Shaping a nanobody against peanut thioredoxin

The surface this nanobody covers on thioredoxin from Arachis includes the tryptophan, cysteine, glycine and proline of the protein's redox motif, along with neighbouring loops and a short helical stretch. All structures and outcomes here come from computer prediction, and none has been tested by experiment.

The target sequence is MCGTAITEINETQFNDTVLKANRSVLVEFVANWCGPCRLISPTMESLTQEYEDRLTVTKVDHDANPRLIEEYKVYELPTLIHFKNGQEVPESRRESAITKVKLKDYVDALLESISIS

The starting nanobody, 124 residues long, is QVQLVESGGGLVQPGGSLRLSCAASGFTVEHAALAWFRQAPGKEREGVSWLSARLGTPTYVDSVKDRFTISRHNANNTVYLQMNMLKPEDTAIYYCAAKNLGRRFLGRPGELYWGQGTQVTVSS

Backbone model:
Amino acid sequence: MCGTAITEINETQFNDTVLKANRSVLVEFVANWCGPCRLISPTMESLTQEYEDRLTVTKVDHDANPRLIEEYKVYELPTLIHFKNGQEVPESRRESAITKVKLKDYVDALLESISIS
Amino acid sequence: QVQLVESGGGLVQPGGSLRLSCAASGFTVEHAALAWFRQAPGKEREGVSWLSARLGTPTYVDSVKDRFTISRHNANNTVYLQMNMLKPEDTAIYYCAAKNLGRRFLGRPGELYWGQGTQVTVSS
């Protein structure tokens, strides 16, 4: 199975792609204007390809998906939320400018948590 | 009505400093995602610095890191860009921008507002 770019999803796809997924899903909320989002994008793509066998990564455009933004209170960009078993994993939310090192630490910790649960 | 008005541009010699101001009305800077962009002659407009909406975390492109500082002053409802160690390649029109990331602002969620721009020229 070859690696894929991070798939963008919208409000109509969220339930099936994220909430009903049989595996952990990392959702990245972004916008085209967001410089910090663009700065971490290459690292997100690399991590997605590295861990595609254990983790699904999706992105949601903030500007096009107001119902998701309101429901999950996404008031910072970028925002990362880990979903598992149809629910936001407690304390999984990461907001604002994230360095490449902190992003790798976050994903590594996330993957460790899904290995022991 | 959302308005952003830049000031503080001008002509400065290499190595000099300028402080750009962006006076905001129609929303509070404390709750908006804020940014400075610039457009040099013959080039596309590019982001320079961002300040996150809720947490106030600054971000800079590499070319200005450690020379430019973005800040906001909630009491004056103003965004600043302190520019130090200016170089000829910093010459551009600088624009303040604000983005509504929630329902509490006038206008539609996600709408991006721009100022008129202020010219910065770095030349000997």
């Amino acid at each position: 199975m070859c690696g894929t770019a991070i798939t963008e999803i919208n409000e109509t796809q969220f339930n099936d792609t994220v909430l009903k997924a049989n595996r952990s899903v990392l959702v990245e909320f972004v916008a085209n204007w967001c410089g910090p989002c663009r700065l971490i994008s290459p690292t997100m793509e690399s991590l997605t390809q590295e861990y595609e066998d254990r983790l699904t990564v999706t992105k949601v455009d903030h500007d096009a998906n107001p119902r998701l933004i309101e429901e999950y209170k996404v008031y910072e960009l970028p925002t990362l939320i880990h979903f598992k078993n149809g629910q936001e994993v407690p304390e999984s939310r990461r907001e604002s400018a994230i360095t490449k090192v902190k992003l790798k630490d976050y994903v590594d910790a996330l993957l460790e948590s899904i290995s022991i649960s | 009505q959302v308005q952003l008005v830049e000031s503080g541009g001008g002509l400065v010699q290499p190595g000099g400093s300028l402080r750009l101001s962006c006076a905001a009305s129609g929303f509070t800077v404390e709750h908006a995602a804020l940014a400075w962009f610039r457009q040099a002659p013959g080039k596309e407009r590019e982001g320079v610095s961002w300040l996150s909406a809720r947490l106030g975390t600054p971000t800079y492109v590499d070319s200005v890191k450690d020379r430019f500082t973005i800040s906001r002053h909630n009491a004056n409802n103003t965004v600043y860009l302190q520019m130090n160690m200016l170089k000829p390649e910093d010459t551009a029109i600088y624009y303040c921008a604000a983005k509504n990331l929630g329902r509490r602002f006038l206008g539609r969620p996600g709408e991006l507002y721009w100022g008129q721009g202020t010219q910065v020229t770095v030349s000997s």

Residues are numbered sequentially along each chain, without an antibody numbering scheme. Each step mutates the best design so far, called the parent sequence, and is compared with it.

What does W50S do in the binder's CDR2? It makes a poorer predicted binder, and the parent sequence stays. The tryptophan lies against the target's W33, G35 and P36, whereas the serine variant has no reliable pose. A small polar side chain probably cannot replace a broad ring on this mostly nonpolar patch.

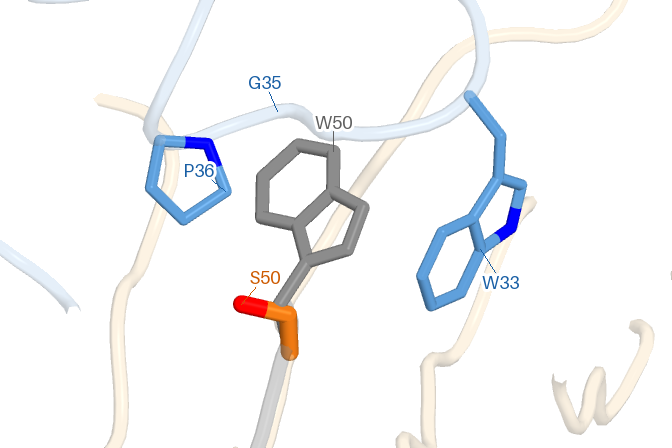
W50S overlaid on the parent's pose near target W33, G35 and P36, with the old side chain gray, the new one orange and target residues blue. In every panel, a dashed line is a polar contact in that particular model; the text follows the consensus of the predictions, so the two can differ.

How do L34V in CDR1 and A53M in CDR2 fare together? The pair gives a far poorer predicted binder and is dropped. In the parent, L34 only grazes target W33, and A53 makes a backbone hydrogen bond with target E76. The variant cannot be placed with confidence. Methionine might crowd that close approach, or valine might unsettle CDR1, but the two effects cannot be separated.

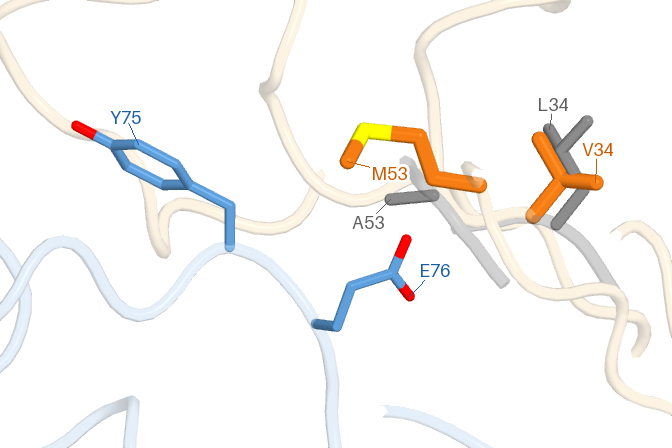
A53M and L34V with target Y75 and E76.

What happens with A35Y in CDR1? The result is a much poorer predicted binder, so alanine stays. Its methyl group rests against target W33, and with tyrosine no dependable pose emerges. There is probably too little room for a ring here.

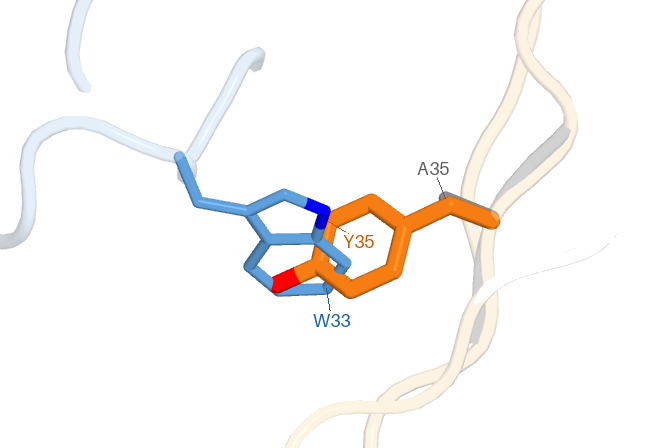
A35Y overlaid on the parent's pose beside target W33.

And A33F, also in CDR1? This is a better predicted binder and becomes the parent sequence. Where alanine touches only target W33, phenylalanine also reaches C34 and P36. The binder's L101 gains contact with W33, while its A35, F37 and W50 stop packing against that residue. The new ring seems to cover the nonpolar motif well enough to outweigh those losses.

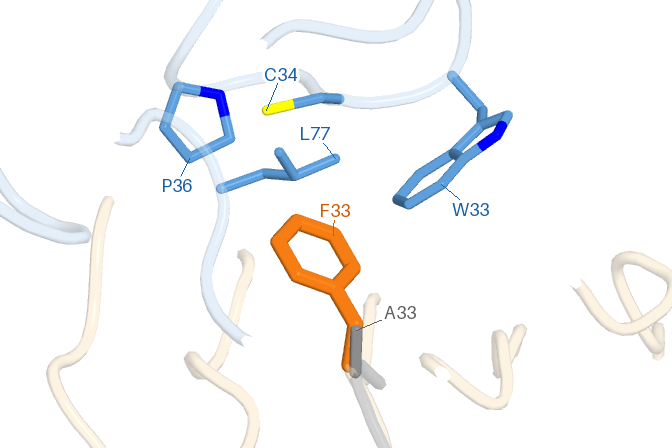
A33F with target W33, C34, P36 and L77.

What comes of R54H in CDR2? Predicted binding is about the same, and arginine is retained. Histidine keeps the backbone hydrogen bond to target E76 and adds packing against Y75. A bond made through the backbone can plausibly survive a change of side chain.

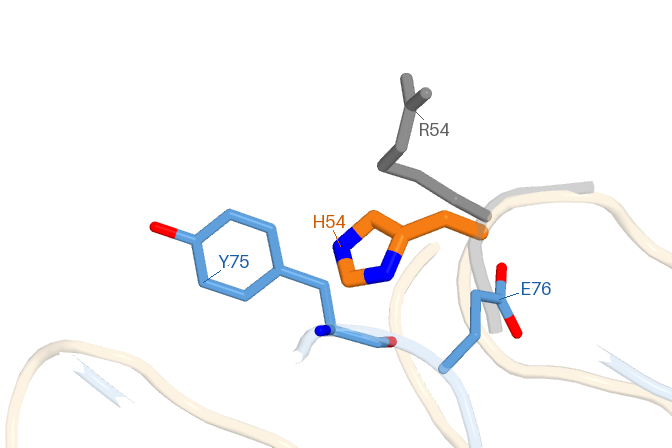
R54H with target Y75 and E76.

How about L55S, next along the loop? It is neither a better nor a poorer predicted binder, so the parent stands. Leucine only brushes the target's E76, E95 and S96, and serine brushes E76 and S96. With such light contact, there is apparently little to lose.

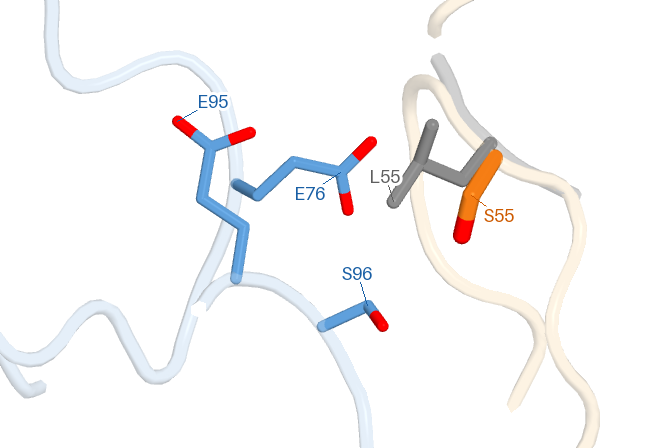
L55S with target E76, E95 and S96.

What is the effect of R54K? The prediction stays about level, and the mutation is not kept. Lysine preserves the backbone bond to target E76, packs against E76 and E95, and forms a salt bridge with E95. Those additions bring no clear gain, perhaps because an exposed charge pair competes with water.

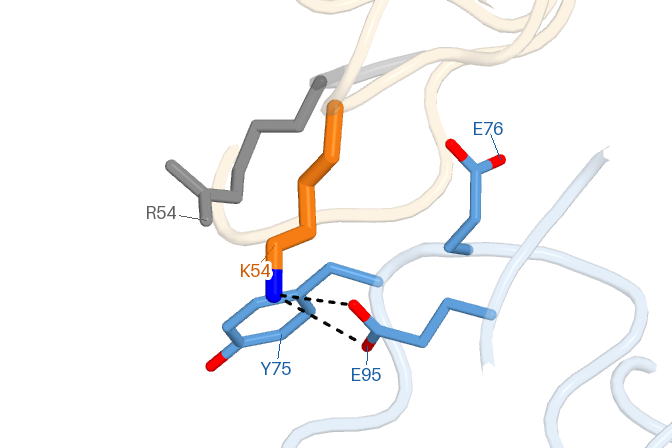
R54K with target Y75, E76 and E95.

What follows from K99D and L101T in CDR3? Together they make a far poorer predicted binder and are discarded. The parent's K99 lies on target W33 and forms a salt bridge with D63, while its L101 packs against W33, H62, Y75 and E76. The variant has no trustworthy pose. Aspartate could repel D63 and threonine would offer less nonpolar surface, so either or both may be responsible.

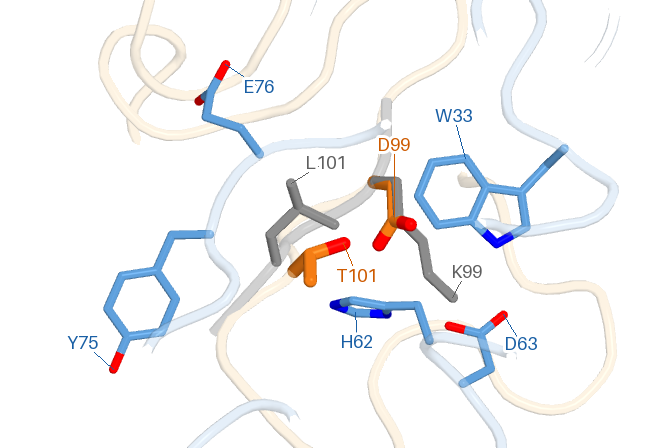
K99D and L101T overlaid on the parent's pose near target W33, H62, D63, Y75 and E76.

Where does L101F lead? It yields a better predicted binder, the new parent sequence. Phenylalanine keeps leucine's contacts with target H62, Y75 and E76, and in this model trades W33 for L77. The binder's framework F37 returns to target W33, while its R103 leaves Y75. A larger, flat side chain probably fills this partly aromatic site more fully.

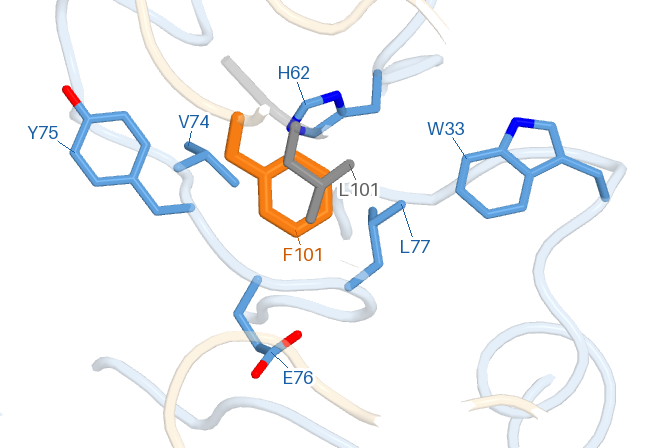
L101F with target W33, H62, V74, Y75, E76 and L77.

What do A53Y and T59Y do in CDR2? This variant is a much poorer predicted binder, and the parent is unchanged. The binder's A53 has its backbone bond to target E76, and T59 rests on target P36. With both tyrosines, the pose is uncertain. Crowding at either site is a reasonable guess.

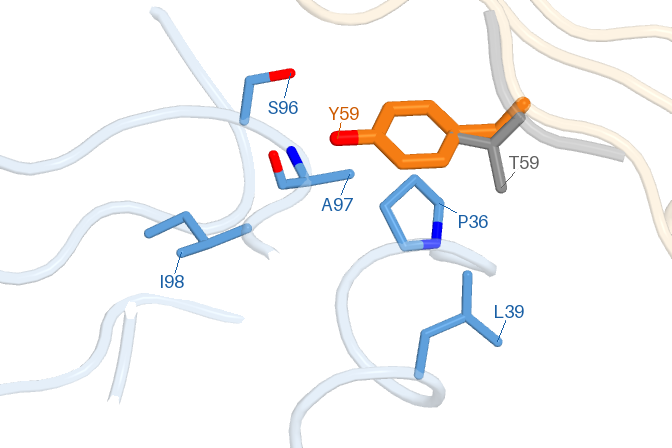
T59Y overlaid on the parent's pose near target P36, L39, S96, A97 and I98.

How does the design respond to S52T in CDR2 with G110P in CDR3? A better predicted binder results, and both mutations are carried forward. Serine barely meets target E76 and S96, whereas threonine packs against S96 and hydrogen-bonds to it. Nearby, the binder's L55 settles on S96, and its T57 bonds to S96 and packs against A97. Glycine at 110 skims target D63, and proline has no lasting target contact. Threonine may seat CDR2 more snugly and proline may stiffen CDR3, but neither can be credited alone.

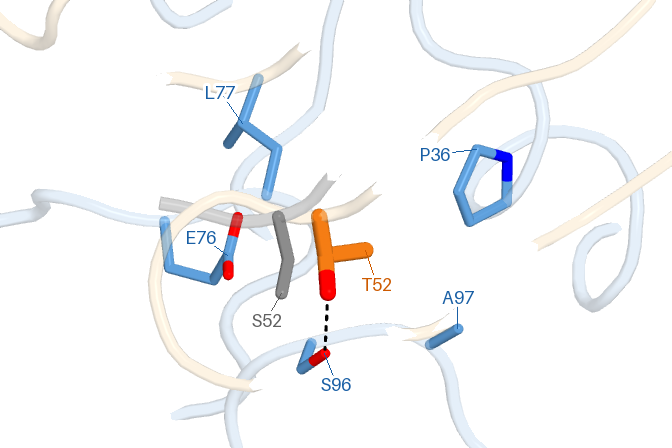
S52T with target P36, E76, L77, S96 and A97.

What about K99Y with R104L, both in CDR3? Predicted binding hardly moves, and neither is adopted. Tyrosine gives up lysine's salt bridge to target D63 but stays on W33, packs against H62, D63 and L77, and hydrogen-bonds to H62. The binder's F33 gains target L77, while its F101, which touches target W33 in the current parent, loses that contact. Neither arginine nor leucine at 104 holds a steady contact.

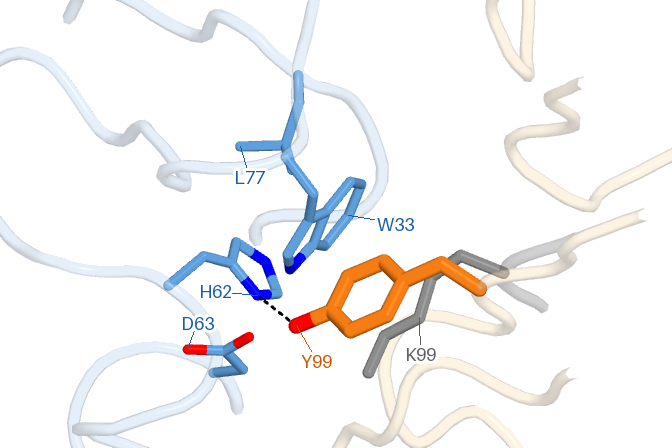
K99Y with target W33, H62, D63 and L77.

What does K99Y do alone? It too is about as good a predicted binder as the parent, which stays. The same contacts are gained and lost as in the previous step. Wider packing and a hydrogen bond seem to compensate for the salt bridge, so a positive charge is not essential here.

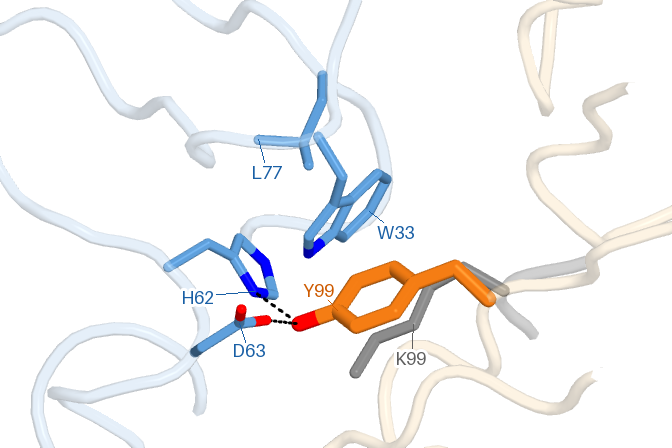
K99Y alone with target W33, H62, D63 and L77.

How do F33N in CDR1 and A53P in CDR2 turn out? They produce a far poorer predicted binder with no convincing pose, and are set aside. Asparagine removes the ring covering target W33, C34 and P36. Proline constrains the backbone that bonds to target E76 and lacks an amide hydrogen. Either could explain the decline.

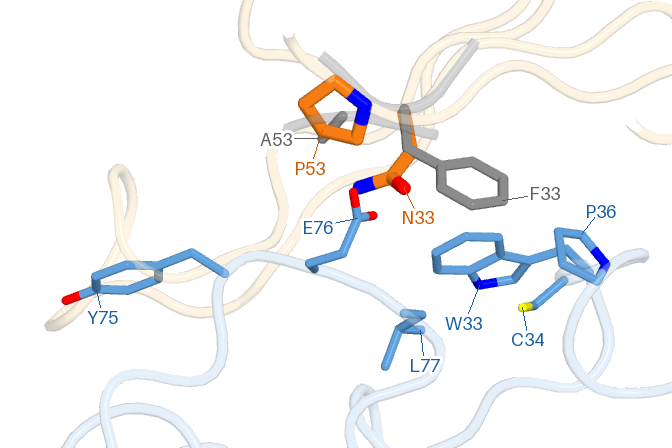
F33N and A53P overlaid on the parent's pose near target W33, C34, P36, Y75, E76 and L77.

And R104L by itself? It is no better or poorer a predicted binder, so arginine remains. Leucine packs against target E70, where arginine has no steady contact. Since leucine made no steady contact when paired with K99Y, this position appears peripheral.

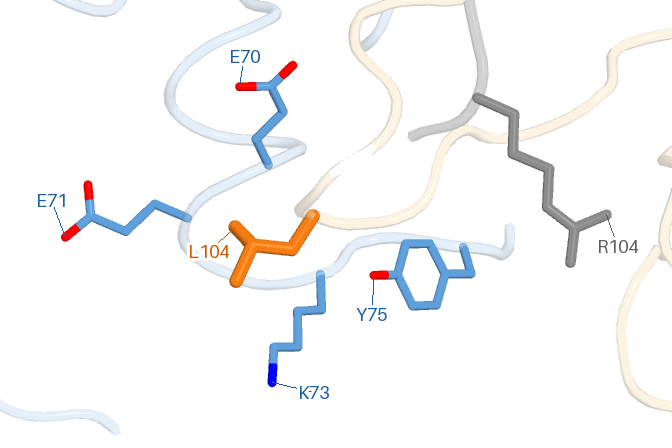
R104L with target E70, E71, K73 and Y75, the parent overlaid on the variant's pose.

What happens with T52S and F101L? Restoring these starting residues gives a poorer predicted binder, and the parent is kept. Serine bonds to target E76 in place of threonine's hold on S96. Leucine keeps target W33, Y75 and E76 but loses H62 and L77. The binder's L55 gains a backbone bond to E76, while W50 loses its bond to the backbone of target W33 and R54 stops packing on E76. This agrees with the earlier gains without showing how much each reversal costs.

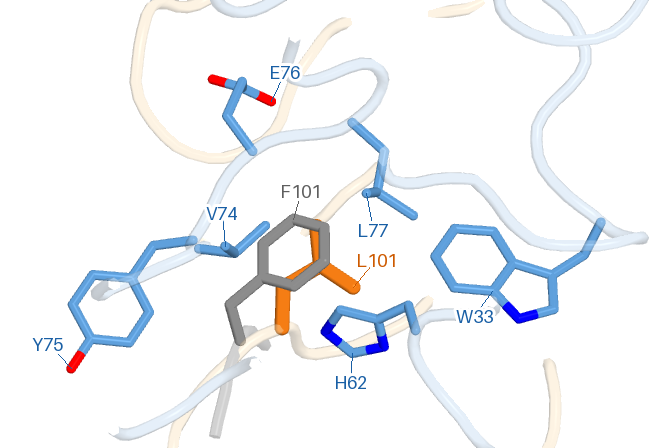
F101L with target W33, H62, V74, Y75, E76 and L77.

The best design carries A33F, S52T, L101F and G110P. It is a far better predicted binder than the start, although its interface is modelled with only moderate confidence.

Its sequence is QVQLVESGGGLVQPGGSLRLSCAASGFTVEHAFLAWFRQAPGKEREGVSWLTARLGTPTYVDSVKDRFTISRHNANNTVYLQMNMLKPEDTAIYYCAAKNFGRRFLGRPPELYWGQGTQVTVSS

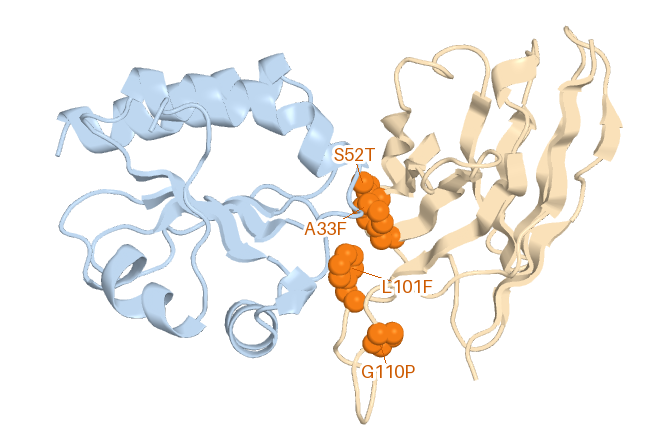
The final complex, with the target pale blue, the binder pale orange and side chains that differ from the start as orange spheres.

For this target, the predictions favor aromatic cover over the redox motif and the surface beside it. That means the binder's F33 and W50 over the stretch from target W33 to P36, and its F101 against target H62, Y75, E76 and L77. The binder's F37 and L112 also flank target W33, and its position 99 accepts either lysine or tyrosine beside target W33 and D63. In CDR2, threonines at 52 and 57 hydrogen-bond to target S96, while 53 and 54 hold target E76 through backbone bonds. Binder positions 54, 55 and 104 tolerate the substitutions tried, with no clear gain.

The predictions argue against shrinking the binder's W50 to serine or putting a bulky ring at 35. More tentatively, because the evidence comes from paired mutations, they favor keeping alanine at 53 and threonine at 59, and avoiding an acid at 99 or small polar residues at 33 and 101.